The target is an antibiotic biosynthesis monooxygenase from Pseudomonadota, or possibly one domain of it.

Target sequence: MYAVTVLFDIRPEYESNFEARVVRQAAESLDLEPGCRVFDVCRDEDQRNRFFLYEIYDDDDAFRAHLESNHFQAFDDDIRAWVLKKKVWTYRRLRPLG

Starting nanobody, numbered sequentially along the chain: QVQLVETGGGLVQPGGSLKLSCAASGSIDNLFKMGWYRQAPGKQRELVATMSRTKPRYSEDSVKGRFTISRDNAKNTVYLQMNSLKPEDTAVYYCNALARENLIPSYWGQGTQVTVSS

Co-folded model of the target and the binder:
Amino acid sequence: MYAVTVLFDIRPEYESNFEARVVRQAAESLDLEPGCRVFDVCRDEDQRNRFFLYEIYDDDDAFRAHLESNHFQAFDDDIRAWVLKKKVWTYRRLRPLG
Amino acid sequence: QVQLVETGGGLVQPGGSLKLSCAASGSIDNLFKMGWYRQAPGKQRELVATMSRTKPRYSEDSVKGRFTISRDNAKNTVYLQMNSLKPEDTAVYYCNALARENLIPSYWGQGTQVTVSS
């Protein structure tokens, strides 16, 4: 399994807009992408403009399909003006096996 | 590493047209997507249109059928043709460019003012 983590720092005035939009994106990825297994959205309780995403894909080709999808492209376009910082890390998931 | 310069803004009457241009310079041979956003006074900055190397995407709520995005990849320039302009199109228009398919980093221009009034 291929793990992806994303950190977003969002402009404070758009926190609620981003939360609603990214939760919708998570649902779309799980519904429309056969290779998307997990898409968890987390919000920092103290720094409320910070979001953490935990995503699991079958492999790196499944993650590429996610990035190329129309629904992800629409999401990224929609939220871009709201983002102060975005960081992405990719991993091979060692445990659990799958 | 990428600098964006917008031109083509100005004052225009309702029903008029403008063409915005955004030229990219610097480390430009890997630009994946370019686009236009706008911010009216007291409003959020919102998507107008984006252009991958070949495919446009438009905001359905504000621009459907009146605006056309195009791109000259040889000049690293994106255009926004705005027709049938309305007072509610009054805003600062910002260019954005994405360097890579994974969508980071992105770059913003300084903006160009568009004013639609009699």
């Amino acid at each position: 399994m291929y793990a992806v983590t994303v950190l977003f720092d969002i402009r404070p005035e758009y926190e609620s807009n981003f939360e609603a939009r990214v939760v919708r994106q998570a649902a779309e990825s799980l519904d429309l992408e056969p290779g998307c297994r997990v898409f968890d959205v987390c919000r920092d309780e103290d720094q409320r403009n910070r979001f953490f995403l935990y995503e699991i894909y079958d492999d790196d080709d499944a993650f590429r399909a996610h990035l190329e999808s129309n629904h992800f492209q629409a999401f990224d376009d929609d939220i871009r003006a709201w983002v102060l910082k975005k960081k992405v890390w990719t991993y091979r998931r060692l445990r659990p096996l799958g | 590493q990428v600098q964006l310069v917008e031109t083509g803004g100005g004052l225009v009457q309702p029903g008029g047209s403008l063409k915005l241009s955004c030229a990219a310079s610097g480390s430009i041979d890997n630009l994946f997507k370019m686009g236009w956003y706008r911010q009216a006074p007291g409003k959020q900055r919102e998507l107008v249109a984006t252009m991958s190397r070949t495919k446009p995407r438009y905001s359905e709520d504000s621009v459907k059928g009146r605006f056309t995005i195009s791109r000259d990849n040889a000049k690293n320039t994106v255009y926004l043709q705005m027709n049938s302009l309305k007072p509610e199109d009054t805003a600062v228009y910002y260019c954005n460019a994405l360097a890579r398919e994974n969508l980071i980093p992105s770059y913003w221009g300084q903006g160009t003012q568009v004013t639609v009034s009699s």

Every structure and effect on binding described here is a computed estimate, presumably reasonable but never measured.

The first mutant combines Thr54Asp, Lys55Tyr and Leu103Asn, and is expected to be a weaker binder than the starting design. In CDR3, Leu103 rests against the target's Phe72 and Asp76, whereas Thr54 and Lys55 in CDR2 have no lasting contacts. The mutant cannot be placed reliably on the target, and no single change can be blamed, so the starting design is kept.

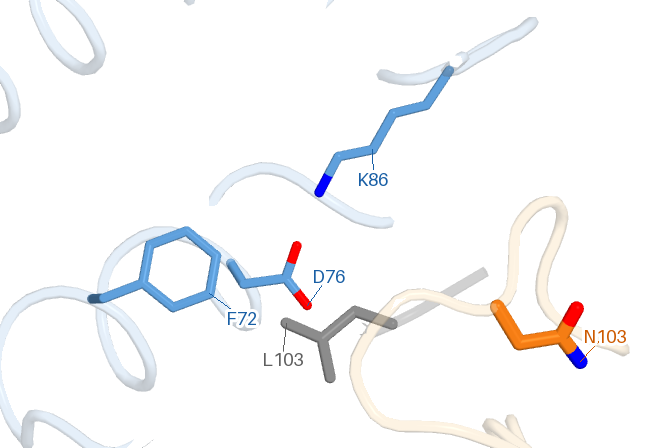
Leu103Asn is overlaid on the earlier pose near target Phe72, Asp76 and Lys86, with the old side chain gray, the new one orange and target residues blue. These views use one predicted model apiece and draw its polar contacts as dashes; the discussion ignores those that don't recur across predictions.

With Phe32Leu and Ile104Gly, predicted binding stays about the same. Phe32 in CDR1 lies against target Gln73, and Ile104 in CDR3 against target Lys86; neither smaller replacement keeps a steady contact. The binder's Tyr37 and Arg45 also lose contacts, while its Asn96 settles against target Arg80. The two bulky side chains seem dispensable, but the changes are not retained.

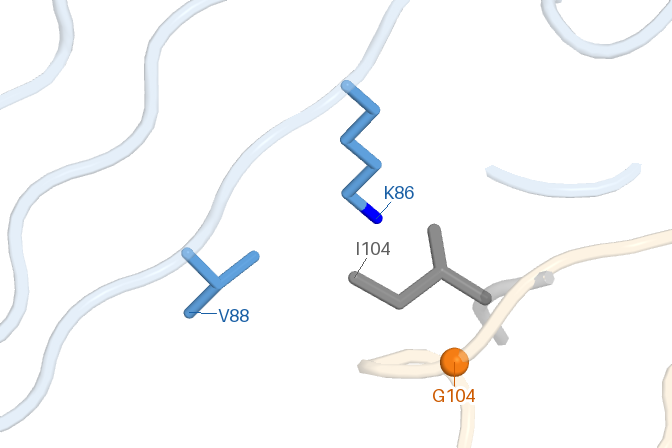
Ile104Gly is shown with target Lys86 and Val88.

Phe32Tyr, Glu101Leu and Leu103Ile together are expected to bind about as well as the starting design, which stays in place. Tyr32 keeps the contact with target Gln73 and adds a hydrogen bond to it. Leu101 gives up a salt bridge to target Arg64, but escapes the like charge of Glu68 and meets Leu67. Ile103 loses its hold on target Phe72 and Asp76. Gains and losses may simply cancel.

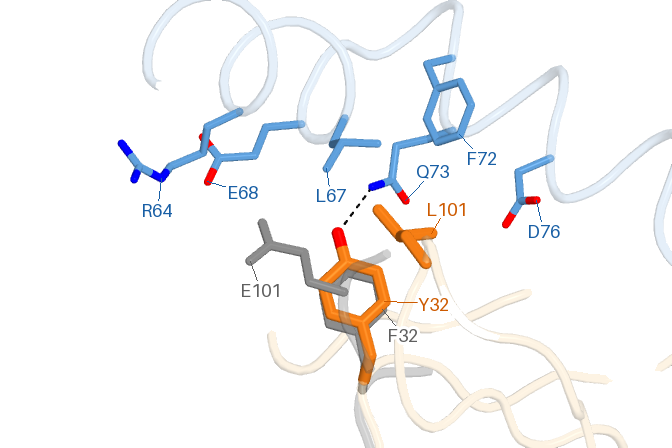
Glu101Leu and Phe32Tyr appear among target Arg64, Leu67, Glu68, Phe72, Gln73 and Asp76.

Thr50Trp alone is expected to make a much weaker binder. Thr50 in CDR2 sits against target Asp77 and hydrogen-bonds to it. The tryptophan mutant has no dependable pose, plausibly because a large indole cannot fit where a small hydroxyl-bearing side chain meets the carboxylate.

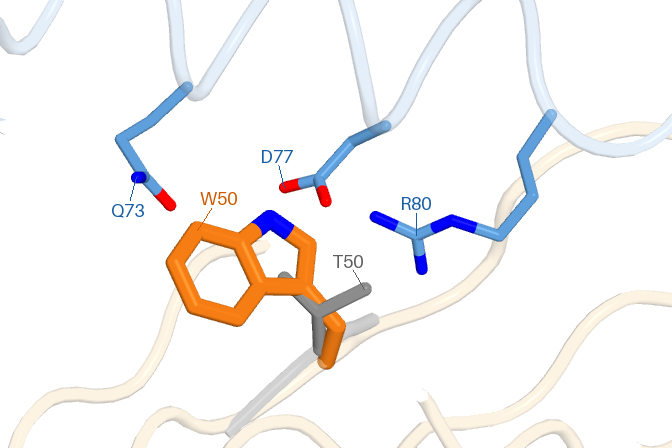
Thr50Trp is overlaid near target Gln73, Asp77 and Arg80.

The mutant carrying Lys55Tyr and Pro105Asp is predicted to be a weaker binder. Neither Lys55 nor the CDR3 residue Pro105 touches the target consistently, and the mutant's placement is uncertain, so the contacts offer no explanation.

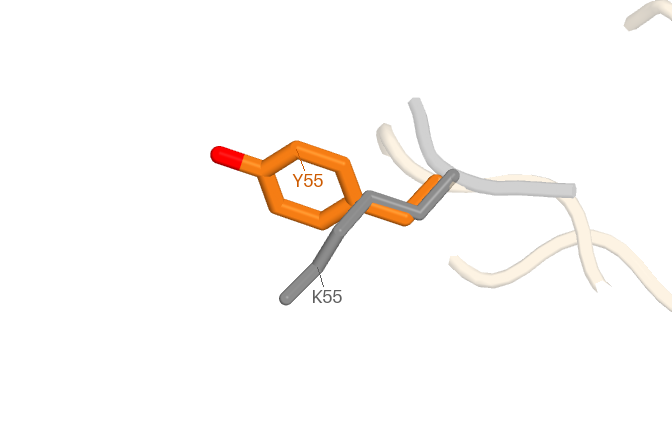
Lys55Tyr is shown, with no target residue close enough to draw.

Asn102Arg with Ser106Asn, both in CDR3, gives what is expected to be a far weaker binder. Asn102 only grazes target Leu67 and Lys86, and Ser106 grazes Arg80. No reliable complex emerges. An arginine near the target's lysine could be repelled, or a larger residue at 106 could crowd the target's Arg80.

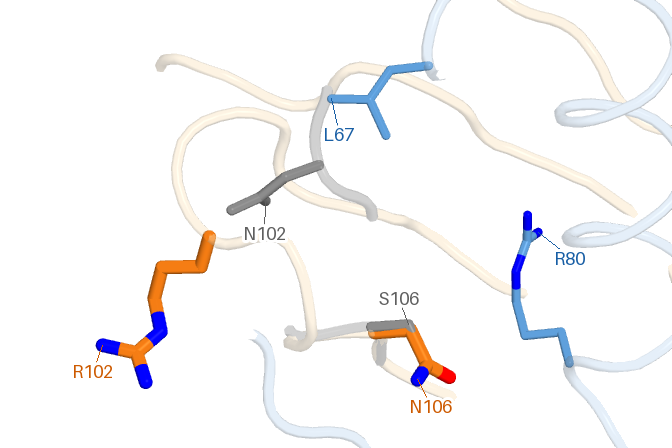
Asn102Arg and Ser106Asn are overlaid beside target Leu67 and Arg80.

Combining Lys33Arg, Leu103Pro and Ser106Ala is also expected to weaken binding greatly, and leaves the pose unresolved. Lys33 in CDR1 hydrogen-bonds to target Gln73 and pairs with Asp77, close to the positive Arg80. Arginine keeps the charge but may fit this space poorly. Proline at 103 also replaces the leucine that meets target Phe72 and constrains the loop, so the cause is unclear.

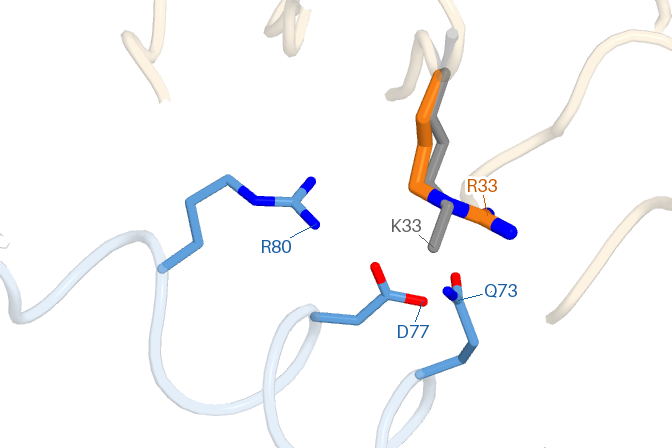
Lys33Arg is overlaid near target Gln73, Asp77 and Arg80.

A much weaker binder is expected from Lys33Ser, Thr50Asp and Ser106Tyr. Serine cannot form the salt bridge to target Asp77, and Asp50 would set a negative charge against that same carboxylate. Tyr106 adds bulk near target Arg80. Any of these could account for the lack of a well-defined complex.

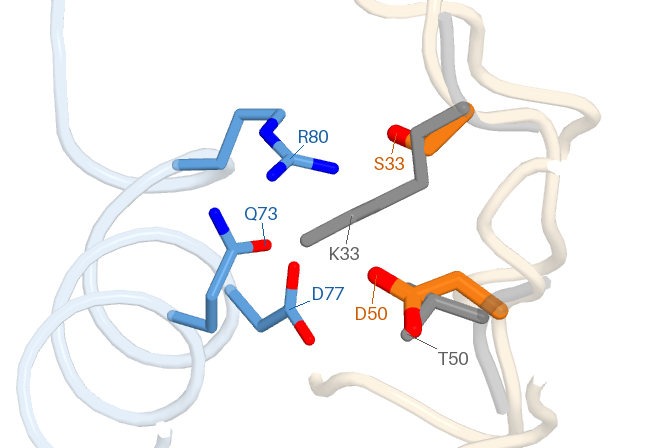
Lys33Ser and Thr50Asp are overlaid near target Gln73, Asp77 and Arg80.

On its own, Thr54Asp is expected to be a far weaker binder, so the starting design remains the best design so far. Thr54 has no steady partner, and the mutant has no trustworthy pose, so lost contacts do not explain the result. One possibility is that extra negative charge on CDR2 is unwelcome near the target's Asp77 and Asp78.

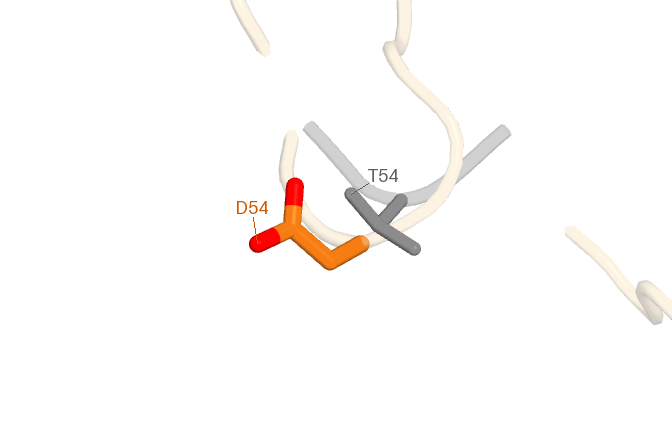
Thr54Asp is shown, with no target residue within drawing range.

Phe32Leu, Leu103Asn and Pro105Asp together are expected to make a stronger binder. The nanobody shifts on the target. Leu32 now meets target Leu67 instead of Gln73, and Asn103 leaves Phe72 and Asp76 to form a backbone-to-backbone hydrogen bond with Val88 in a target strand. Where proline had no steady contact, Asp105 forms salt bridges with target Arg80 and Lys86. The binder's Lys33 loses its hydrogen bond to target Gln73, but moves clear of Arg80 and gains a salt bridge to Asp76.

Better charge matching probably contributes. However, each change has already appeared in a mutant that brought no gain, so the credit belongs to the combination. All three are carried forward in the best design so far.

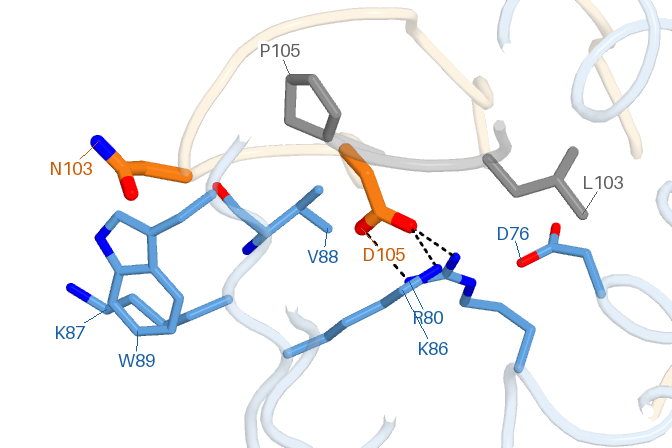
Leu103Asn and Pro105Asp are shown in the new pose, with the old binder overlaid, near target Asp76, Arg80, Lys86, Lys87, Val88 and Trp89.

Against this design, the mutant with Leu32Ile, Lys33Thr and Arg57Lys is expected to be a much weaker binder, and it finds no reliable pose. Thr33 cannot replace the salt bridges to target Asp76 and Asp77. Arg57 in CDR2 bridges target Asp77 and Asp78, which lysine's smaller charged group may do less well. Isoleucine also reshapes the side chain facing target Leu67.

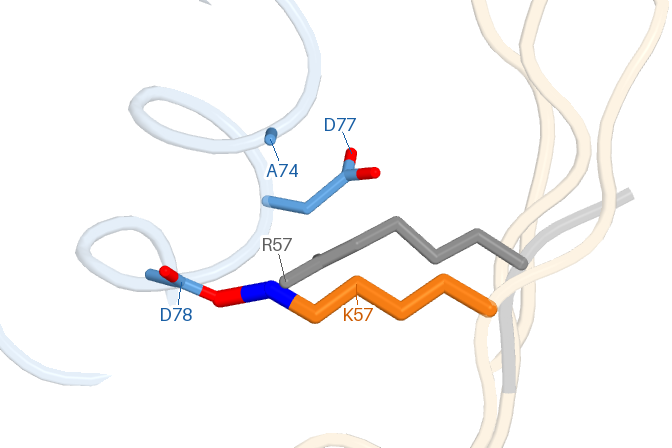
Arg57Lys is shown with target Ala74, Asp77 and Asp78.

Leu32Met, Asn96Gln and Ser106Pro are predicted to weaken binding sharply. Asn96 and Ser106 in CDR3 both lie against target Arg80, and the serine now hydrogen-bonds to it. Proline lacks that hydroxyl, glutamine lengthens the neighbouring side chain, and methionine alters the fit to target Leu67. Without a credible pose, these effects cannot be separated.

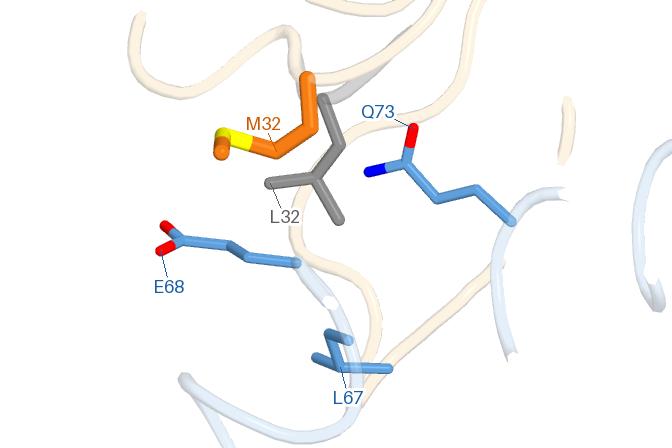
Leu32Met is overlaid near target Leu67, Glu68 and Gln73.

The pair Lys33Ser and Leu98Ala likewise yields a far weaker predicted binder, with no settled position on the target. Both changes shorten side chains that rest on target Asp76, Leu98 reaching it from CDR3. The likely costs are lost packing and the loss of the lysine's two salt bridges.

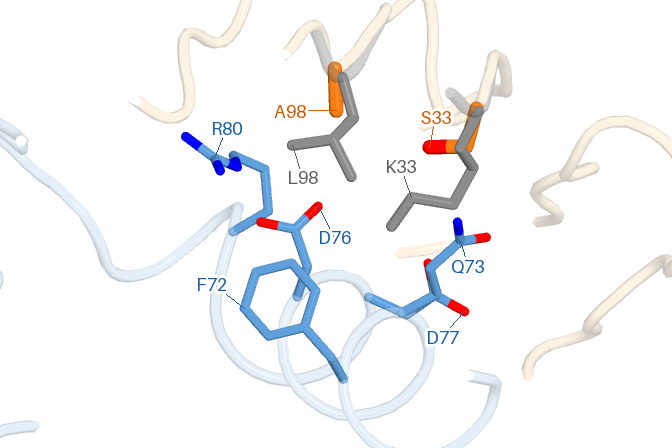
Lys33Ser and Leu98Ala are overlaid near target Phe72, Gln73, Asp76, Asp77 and Arg80.

With Lys55Tyr and Ile104Gly, the nanobody is expected to be a much weaker binder. Lys55 only brushes target Asn70, Ile104 has no steady contact, and neither replacement finds one. The pose shifts, however: Leu32 leaves target Leu67, and Lys33 loses its bridge to target Asp76 and returns to the vicinity of Arg80. The harm therefore seems indirect.

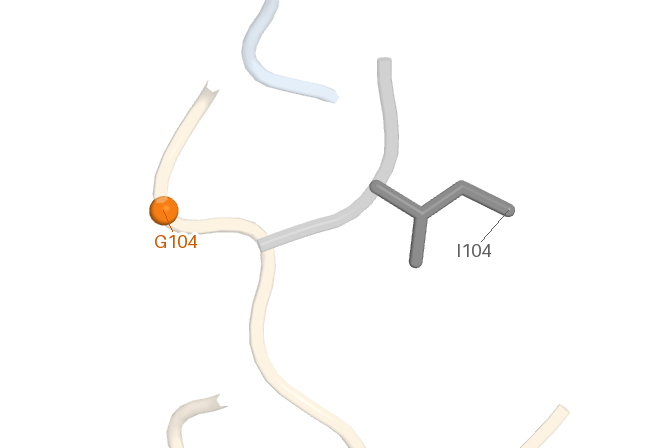
Ile104Gly is shown with the old binder overlaid on the new pose and no target residue near enough to draw.

Lys55Tyr paired with Pro56Thr is expected to be a stronger binder. In place of the lysine's glancing contact, the tyrosine lies along the target helix against Asn70, Gln73, Ala74 and Asp77, and hydrogen-bonds to Asp77. The binder's Ser52 and Arg57 gain hydrogen bonds to target Gln73 and the Ala74 backbone, respectively. Thr56 has no steady contact, but removing the proline may let CDR2 bring the ring into position. Both changes join the best design so far.

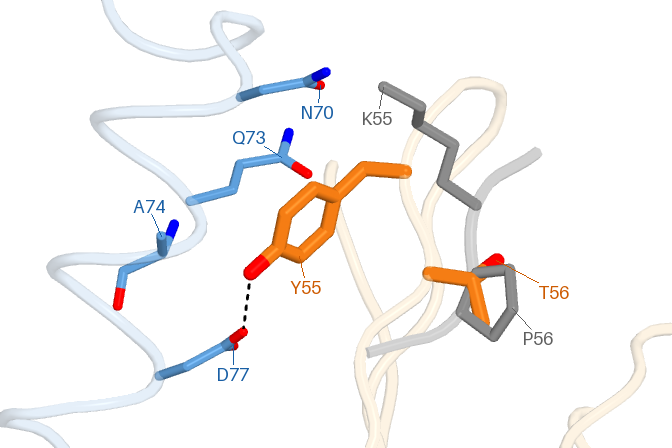
Lys55Tyr and Pro56Thr are shown with target Asn70, Gln73, Ala74 and Asp77.

Adding Lys33Asp, Asp105Glu and Ser106Val is expected to give a far weaker binder, for which no convincing complex is found. Asp33 would turn two salt bridges into repulsion from target Asp76 and Asp77, and Val106 cannot supply the hydroxyl that bonds to target Arg80. Asp105 only skims target Lys86 in this design, so the charge reversal seems the likelier cause.

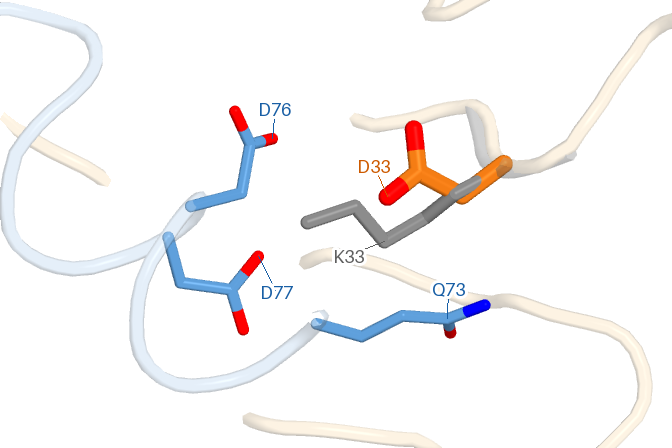
Lys33Asp is overlaid near target Gln73, Asp76 and Asp77.

Arg57Asp with Asn103Leu is also predicted to be a much weaker binder, again without a firm pose. Asn103 lightly touches target Lys87, Val88 and Trp89, whereas Arg57 pairs with target Asp77 and Asp78. An aspartate facing those two acids is probably repelled, although the leucine may contribute.

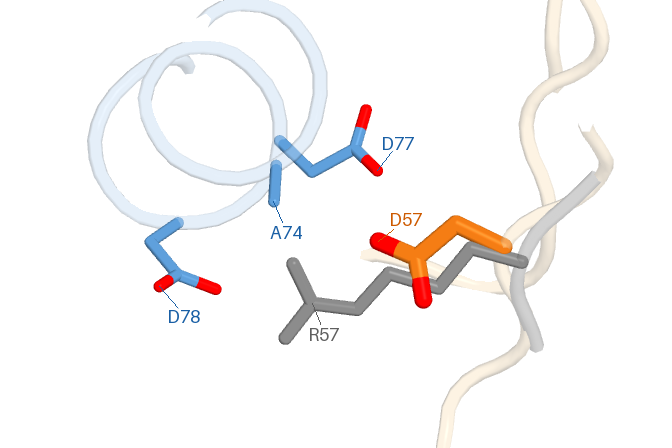
Arg57Asp is overlaid near target Ala74, Asp77 and Asp78.

Ile104Gly, made alone in the best design so far, is expected to produce a stronger binder and is kept. The isoleucine has no steady contact, but the glycine's backbone hydrogen-bonds to target Arg80 and Lys86, perhaps because the loop can now bend closer. The binder's Thr54 gains a hydrogen bond to target Asn70, while Ser52 loses its bond to Gln73. This mutant differs from the much weaker predicted Lys55Tyr and Ile104Gly mutant only by Pro56Thr, so a residue with no steady contact can decide the outcome.

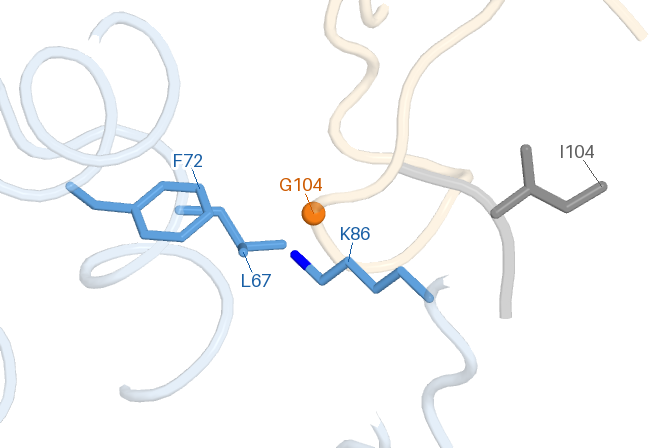
Ile104Gly is shown with the old binder overlaid on the new pose, near target Leu67, Phe72 and Lys86.

The best design overall carries Phe32Leu, Lys55Tyr, Pro56Thr, Leu103Asn, Ile104Gly and Pro105Asp. Its interface is predicted with confidence, and it is expected to be a far stronger binder than the starting nanobody.

Final sequence: QVQLVETGGGLVQPGGSLKLSCAASGSIDNLLKMGWYRQAPGKQRELVATMSRTYTRYSEDSVKGRFTISRDNAKNTVYLQMNSLKPEDTAVYYCNALARENNGDSYWGQGTQVTVSS

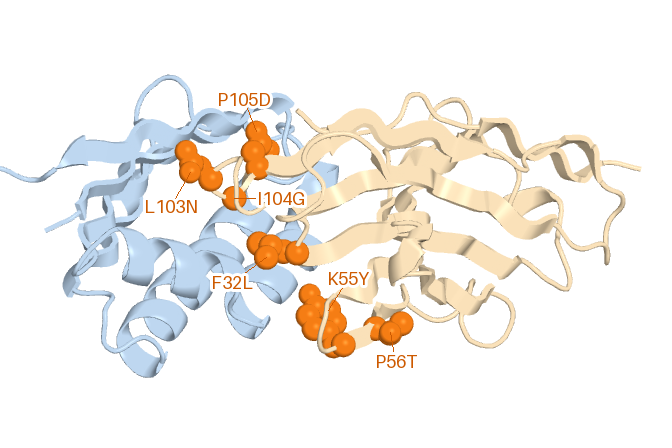
The final complex shows the target in pale blue, the binder in pale orange and the changed side chains as orange spheres.

The predictions favor a binder that matches two neighbouring charged patches. The target's acidic Asp76, Asp77 and Asp78 call for positive side chains, Lys33 and Arg57, with a small hydroxyl-bearing Thr50 against Asp77. An aromatic hydrogen-bond donor, Tyr55, suits the same helix when threonine replaces proline at 56. The target's basic Arg80 and Lys86 are met by an acidic Asp105, the backbone of Gly104 and a small polar Ser106, while framework Tyr37 and Trp108 lie against Arg80. Nearby, hydrophobic Leu32 covers target Leu67, Leu98 rests on Asp76, Arg100 pairs with Glu68, and Asn103 reaches Phe63, Arg64 and Val88.

The predictions argue against bulk at binder position 50 and aspartate at 54. They also disfavor acids at 33, 50 and 57, and replacing Lys33 or Ser106, although those changes are only tested in combination. Loop changes are best judged together with their neighbours, since the same change can raise predicted binding in one setting and bring no gain in another.